A nanobody against a bacterial Amphi-Trp domain-containing protein

The starting design is a 120-residue nanobody that sits across a helix and a neighbouring strand of a bacterial Amphi-Trp domain-containing protein. All structures and binding outcomes here are computed predictions, with no experimental measurements behind them.

Target, possibly one domain of the full protein: MRQAKTSFRHESLQDSKSIQDFLKAISKGLNKGSLQFSDEDGKIVMKPEGLLNVKLTASQDEAKHVIDLRISWQVDDGEIDKKTLTIS

Starting nanobody: QGQLVESGGGLVQPGGSLRLSCADAGDLFSFSILAWYRQAPGKERELVARIRVGGSTNYADFVKGRFTISRDNAKSTLYLQMNSLKPEDTAMYYCARKPIVTADPNYEYWGQGTRVTVSA

The two are predicted to dock like this:
Amino acid sequence: MRQAKTSFRHESLQDSKSIQDFLKAISKGLNKGSLQFSDEDGKIVMKPEGLLNVKLTASQDEAKHVIDLRISWQVDDGEIDKKTLTIS
Amino acid sequence: QGQLVESGGGLVQPGGSLRLSCADAGDLFSFSILAWYRQAPGKERELVARIRVGGSTNYADFVKGRFTISRDNAKSTLYLQMNSLKPEDTAMYYCARKPIVTADPNYEYWGQGTRVTVSA
Repeated sequence: MRQAKTSFRHESLQDSKSIQDFLKAISKGLNKGSLQFSDEDGKIVMKPEGLLNVKLTASQDEAKHVIDLRISWQVDDGEIDKKTLTIS
Repeated sequence: QGQLVESGGGLVQPGGSLRLSCADAGDLFSFSILAWYRQAPGKERELVARIRVGGSTNYADFVKGRFTISRDNAKSTLYLQMNSLKPEDTAMYYCARKPIVTADPNYEYWGQGTRVTVSA
């Protein structure tokens, strides 16, 4: 049995104003320390804390221009799953 | 956070048509799952139709073939074209919006509703 993975994935065509609003929502989540992504297939909740790593790549190919933004941080692995054997 | 405003309800005879509109003054309309729900007196609120960010749709069984949900992202407006209306379609109709990204765990938004009455 494999460990469940939690991820959220989205792709759509949007104008610049819509993307600005999307980025504002992410910005608010970073400020509050809570950010949720969800759709009909599921959701993922993130709680950014401490120093966050930022990687930004902007590239211009003749046919395509791309901005890649990656924000990452450490979380406490092993945050609780208590299986306790009790001896009676 | 936005405010959703429904319009286009009214009194119509059986077999008639109505087009409901839901205008969104908020942000993230283009990044939202949108839906129409209805509630008849004494009944639970029920899904009528849903349209996803990519445009795919889902309809309740009782609606199939009579109603069409659509969205216009440029105008931030959700529509429900209702044809072949029956007395059983009499209800308050609500639009709902669920952004795919939020800082607020209570992220689903609702309008105030528009009344549809189908009677002879």

Numbering is sequential along each chain, with no antibody scheme applied. In the binder's CDR3, I100 and T102 pair backbone to backbone with target S38 and Q36, while V101 points into a hydrophobic patch between helix and strand. CDR1 lies along the helix, and CDR2 reaches target H10 and E40. Each variant is made from the parent sequence, meaning the best design so far, and its edits are kept only if predicted binding improves.

The first variant combines V101L and Y107T in CDR3. V101 rests on target F22, A25 and F37, while Y107 has no stable contact. The predicted effect on binding is neutral. Leucine also reaches target I26 and L35, T107 stays free, and binder D104 gains a salt bridge to target K32, so added contacts need not mean a better design.

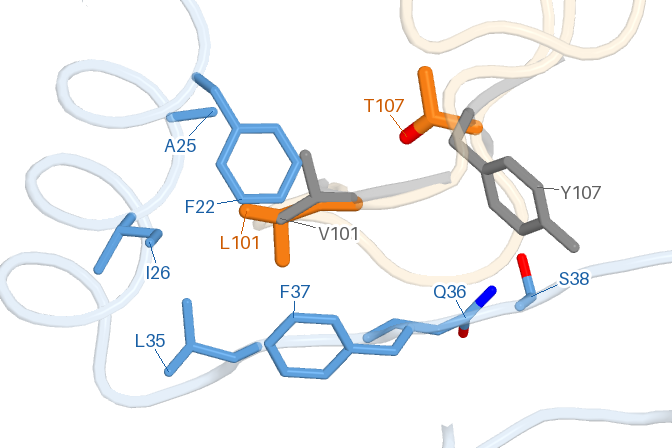
V101L and Y107T near target F22, I26, L35 and F37, with old side chains gray, new ones orange and target residues blue. The close-ups each come from a single predicted structure, whose polar contacts are dashed; the description keeps to bonds found in a majority of the models.

R52D with V101N changes the CDR2 arginine that forms a salt bridge with target E40, along with the valine in the hydrophobic patch. The modelled outcome is a large loss of engagement. No reliable pose emerges. A carboxylate facing E40 and an amide among nonpolar side chains could each be costly.

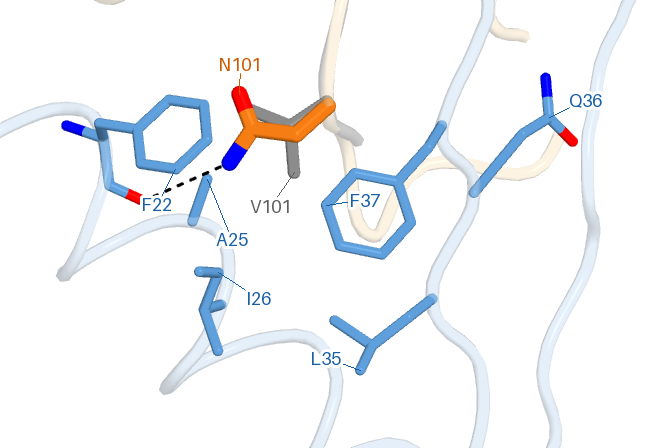
V101N with target F22, A25, I26 and F37.

D27N, in CDR1, neutralizes an aspartate lying against the similarly charged target D21. The complex is predicted to hold about as tightly as with the parent sequence. N27 still touches D21, while binder L28 loses target A25. Perhaps the repulsion is mild, or that loss offsets its removal.

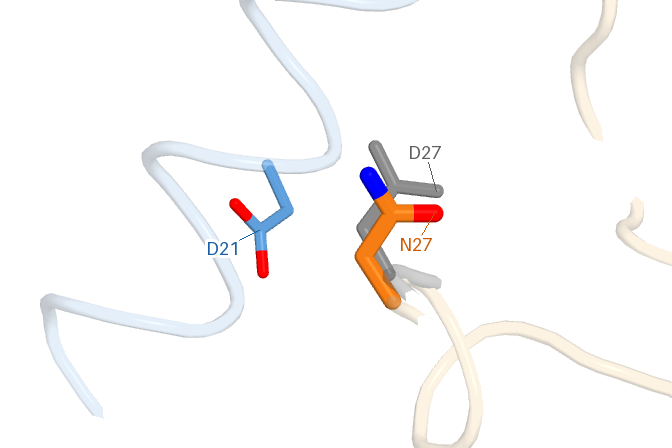
D27N beside target D21.

V101Y with T102Y puts aromatic rings at the hydrophobic patch and at the position paired with target Q36. This variant is predicted to be a far weaker binder than the parent sequence. It cannot be placed on the target with confidence. Crowding that disrupts the backbone pairing is plausible, though neither tyrosine can be singled out.

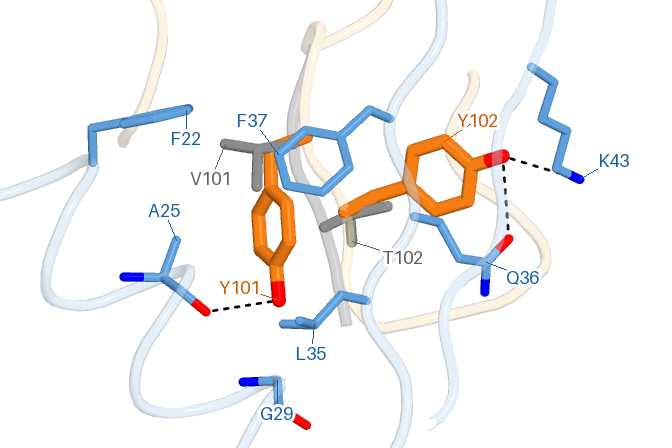
V101Y and T102Y with target F22, A25, Q36 and F37.

F31W with Y107N enlarges the CDR1 ring that lies on target H10, Q14, S18 and F22, and shortens the unengaged CDR3 tyrosine. Computationally, the variant binds more favorably, and it becomes the parent sequence. W31 leaves H10 but keeps the others and hydrogen bonds to S18, including its backbone. N107 touches target Q36 and hydrogen bonds to S38. Binder K98 and P99 gain hydrogen bonds to target D39 and S38, while binder S30 loses its bonds to Q14 and S18, and L28 leaves D21. The indole NH and the small amide both seem suited to these polar surroundings, and either could drive the gain.

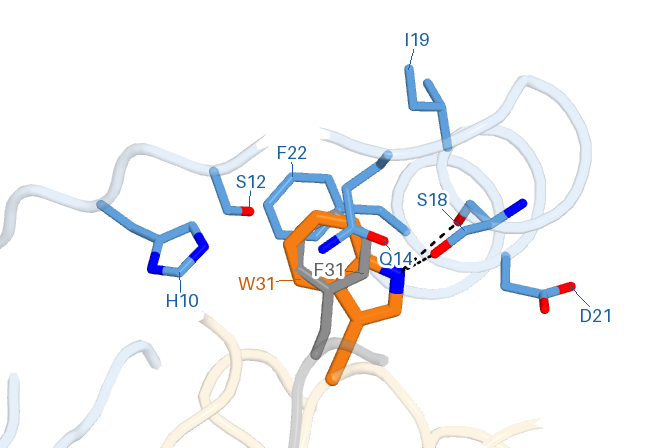
F31W among target H10, Q14, S18 and F22.

D104S with N107T alters a CDR3 aspartate that grazes target Q36 and the asparagine bonded to S38. The variant is likely to bind about as well as the parent sequence. S104 has no lasting contact and T107 only brushes Q36, suggesting that the asparagine's hydrogen bond is dispensable here.

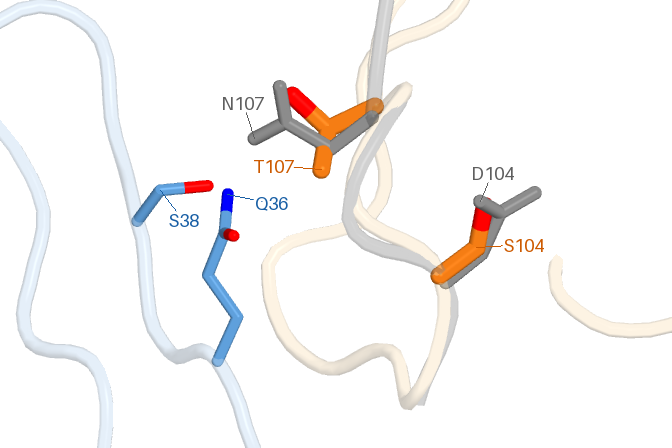
D104S and N107T near target Q36 and S38.

V101I with T102S adds a carbon to the side chain on target F22, A25 and F37, and trims one from the residue paired with Q36. The predicted effect on binding is positive, and both edits enter the parent sequence. I101 extends to target I26 and L35, and S102 keeps the backbone pairing. Binder L28 and I100 regain target D21 and F22, although P99 loses its hydrogen bond and N107 eases off Q36. Leucine reached the same residues without a gain, so isoleucine's particular shape, the smaller serine, or both may be responsible.

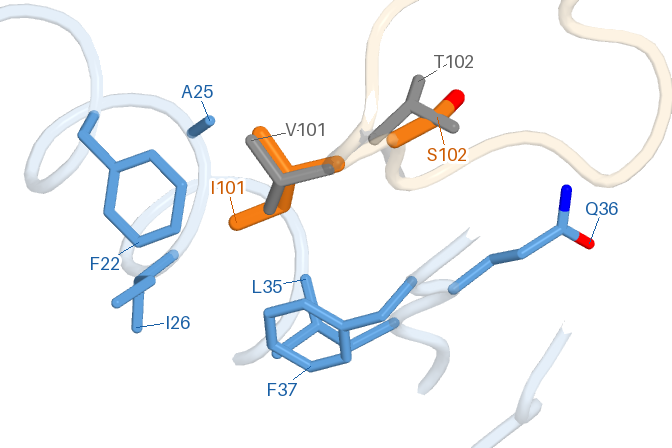
V101I and T102S against target F22, I26, L35, Q36 and F37.

I101F puts a ring in place of the isoleucine touching target F22, A25, I26, L35 and F37. The computed outcome is a loss of engagement. Phenylalanine misses I26 and L35, and binder I100 comes off F22. The flat, rigid ring probably cannot settle as far into the patch.

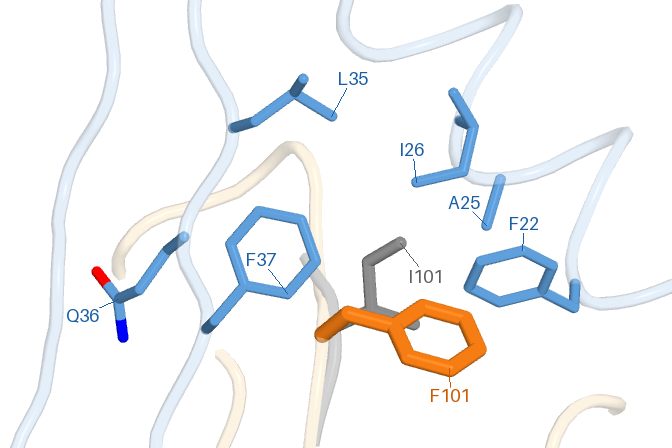
I101F with target F22, A25, I26, L35 and F37.

I101L with S102K moves the branch point of the side chain in that patch and lengthens the one beside target Q36. The modelled complex is less tight than with the parent sequence. L101 touches the same residues as isoleucine, and K102 keeps the backbone pairing while leaning on Q36, but binder N107 loses its bond to S38. Leucine's fit or lysine's bulk could account for the loss.

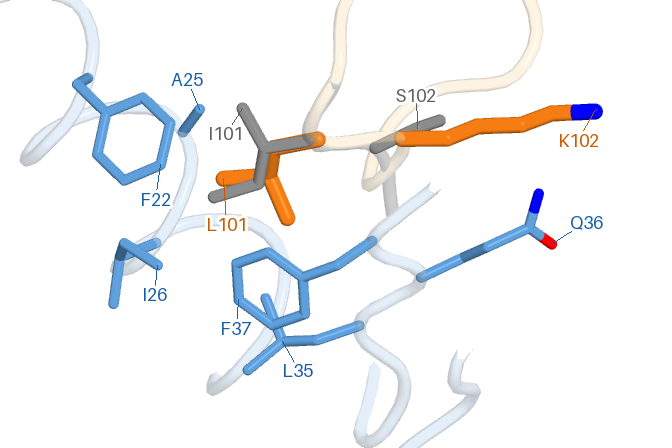
I101L and S102K near target F22, L35, Q36 and F37.

I100Y with S102H changes both residues that pair with the target strand, of which I100 also lies against target F8, H10 and F22. The variant is predicted to be much the weaker binder. Both backbone bonds survive, Y100 trades F22 for D39, and H102 touches Q36 and hydrogen bonds to S38. Losing nonpolar contact with F22 may contribute, but the contacts do not explain so large a drop.

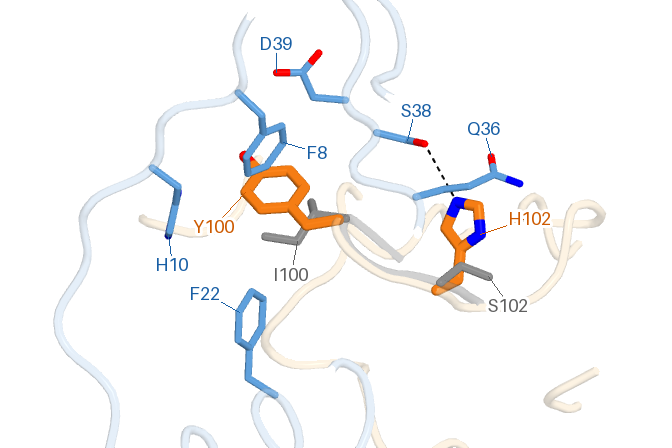
I100Y and S102H with target F8, H10, F22, Q36, S38 and D39.

P105Q replaces a CDR3 proline that only skims target Q36. Computationally, it binds comparably to the parent sequence. Glutamine skims Q36 too, so this position appears peripheral.

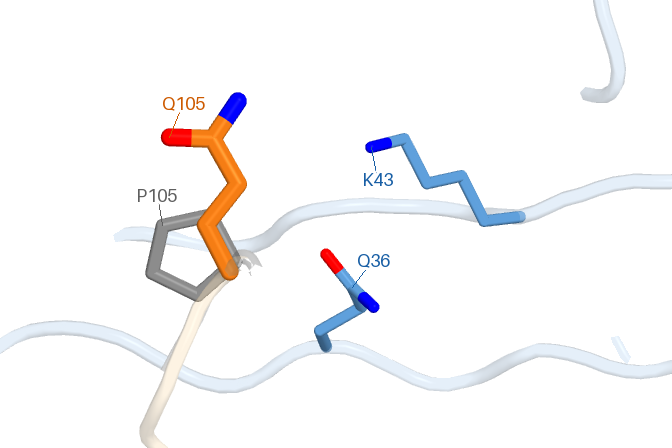
P105Q near target Q36 and K43.

K98L replaces a CDR3 lysine that hydrogen bonds to the backbone of target D39. The variant is expected to bind more avidly, and it becomes the parent sequence. L98 nestles against target R2, S38 and D39, binder E108 forms a salt bridge with R2, and N107 gains a hydrogen bond to Q36. Removing the positive charge plausibly lets the target arginine approach, while leucine gives it a surface to rest on.

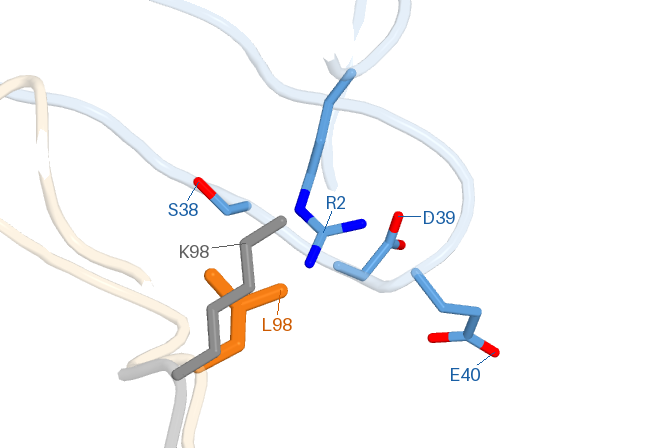
K98L among target R2, S38, D39 and E40.

I101L with T102S reversed, that is S102T, revisits the hydrophobic patch and the residue paired with target Q36. The predicted effect on binding is negative. Both positions keep their partners, while binder L98 loses target R2. As in the earlier leucine variants, fine shape at these two positions seems to matter more than which residues they reach.

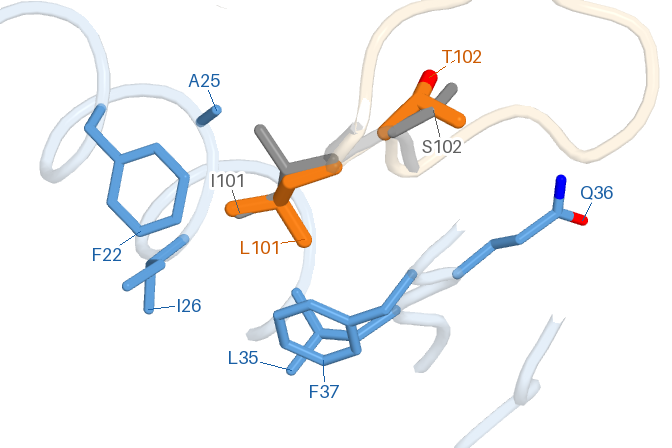
I101L and S102T against target F22, I26, L35, Q36 and F37.

S30D with I33H edits CDR1, where S30 grazes target S18 and I33 rests on D39. The modelled outcome is a loss of engagement. The new residues keep those same contacts, leaving the cause unclear. An added acid near an already acidic surface, or a poorer fit by histidine, might be involved.

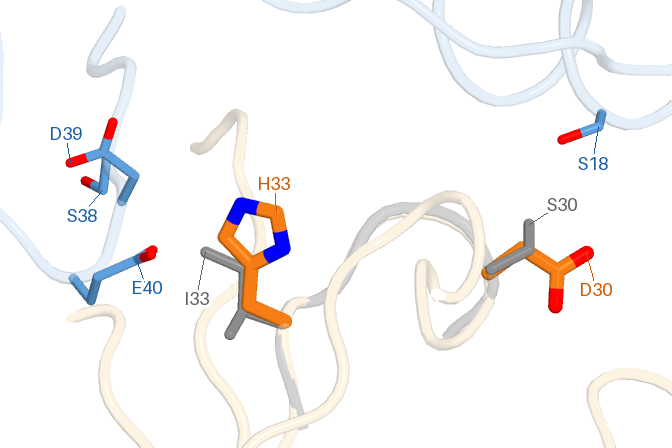
S30D and I33H near target S18, D39 and E40.

V53N swaps the CDR2 valine on target H10 for a polar amide. The complex is predicted to be less tight than with the parent sequence. N53 keeps the contact and adds a hydrogen bond to H10, and binder S30 bonds to target Q14. These bonds may not repay the cost of stripping water from the amide.

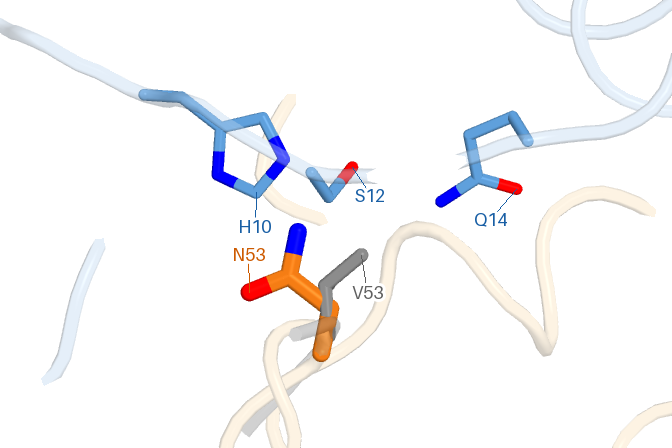
V53N with target H10, S12 and Q14.

L28K replaces the CDR1 leucine lying on target D21 and A25. The variant is the weaker binder in prediction. The lysine makes only glancing contact with A25 and no salt bridge with D21, so it apparently gives up useful packing for nothing in return.

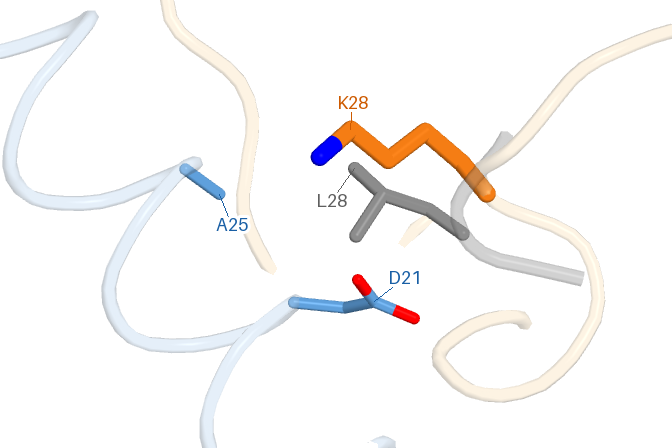
L28K beside target D21 and A25.

R52N shortens and neutralizes the arginine paired with target E40. Computationally, it binds less favorably than the parent sequence. Asparagine hardly reaches E40 and the salt bridge is gone. This suggests the charge pair matters, which also fits the variant containing R52D.

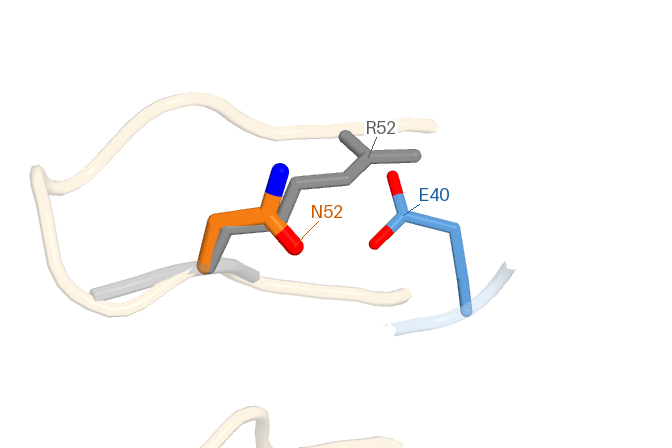
R52N beside target E40.

G54L adds a side chain to a CDR2 glycine at the fringe of target S12. The variant is expected to bind less avidly than the parent sequence. Leucine does settle against S12, and binder W31 regains H10, so the contacts do not explain the loss. The loop may need glycine's backbone freedom.

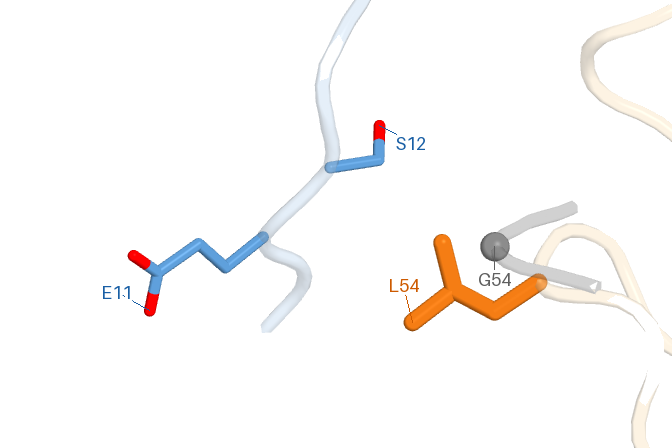
G54L near target E11 and S12.

P99H replaces a CDR3 proline in light contact with target S38. The predicted effect on binding is neutral. Histidine stays just as marginal, and although binder I100 loses target F22, that seems tolerable here.

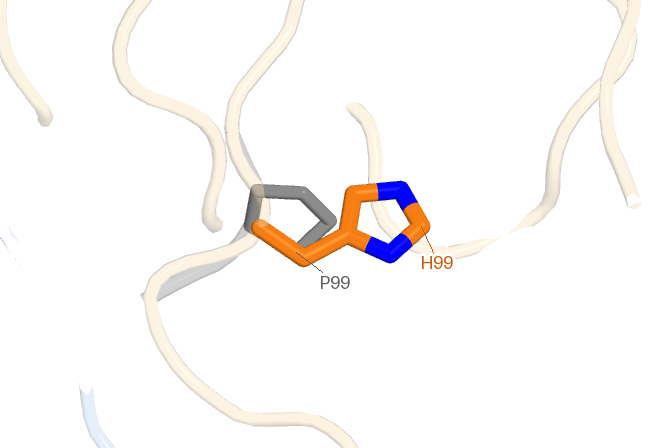
P99H, with no target residue close enough to be drawn.

The best design overall carries F31W, K98L, V101I, T102S and Y107N. It has a confidently modelled interface and is predicted to bind far better than the start.

Final nanobody: QGQLVESGGGLVQPGGSLRLSCADAGDLFSWSILAWYRQAPGKERELVARIRVGGSTNYADFVKGRFTISRDNAKSTLYLQMNSLKPEDTAMYYCARLPIISADPNNEYWGQGTRVTVSA

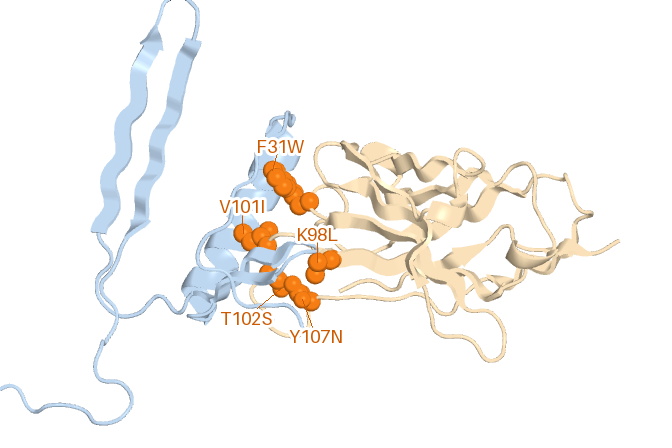
The whole final complex, with the target pale blue, the binder pale orange and side chains that differ from the start as orange spheres.

For this target, the predictions favor a CDR3 whose backbone pairs with target S38 and Q36 through positions 100 and 102. The preferred side chains are isoleucine at 100 against target F8, H10 and F22, isoleucine at 101 between helix and strand, and a small serine at 102. Uncharged leucine at 98 is favored over lysine, apparently letting binder E108 pair with target R2. Tryptophan at 31, against target S18 and F22, is favored together with a small polar residue at 107. Around this core, the binder does best keeping nonpolar L28 and V53, glycine at 54, and R52 opposite target E40.

The predictions argue against aromatic or polar residues at 101, bulky pairs of edits along 100 to 102, and removing the positive charge at 52. They also discourage trading the nonpolar contacts at 28 and 53 for polar side chains, even where a new hydrogen bond forms.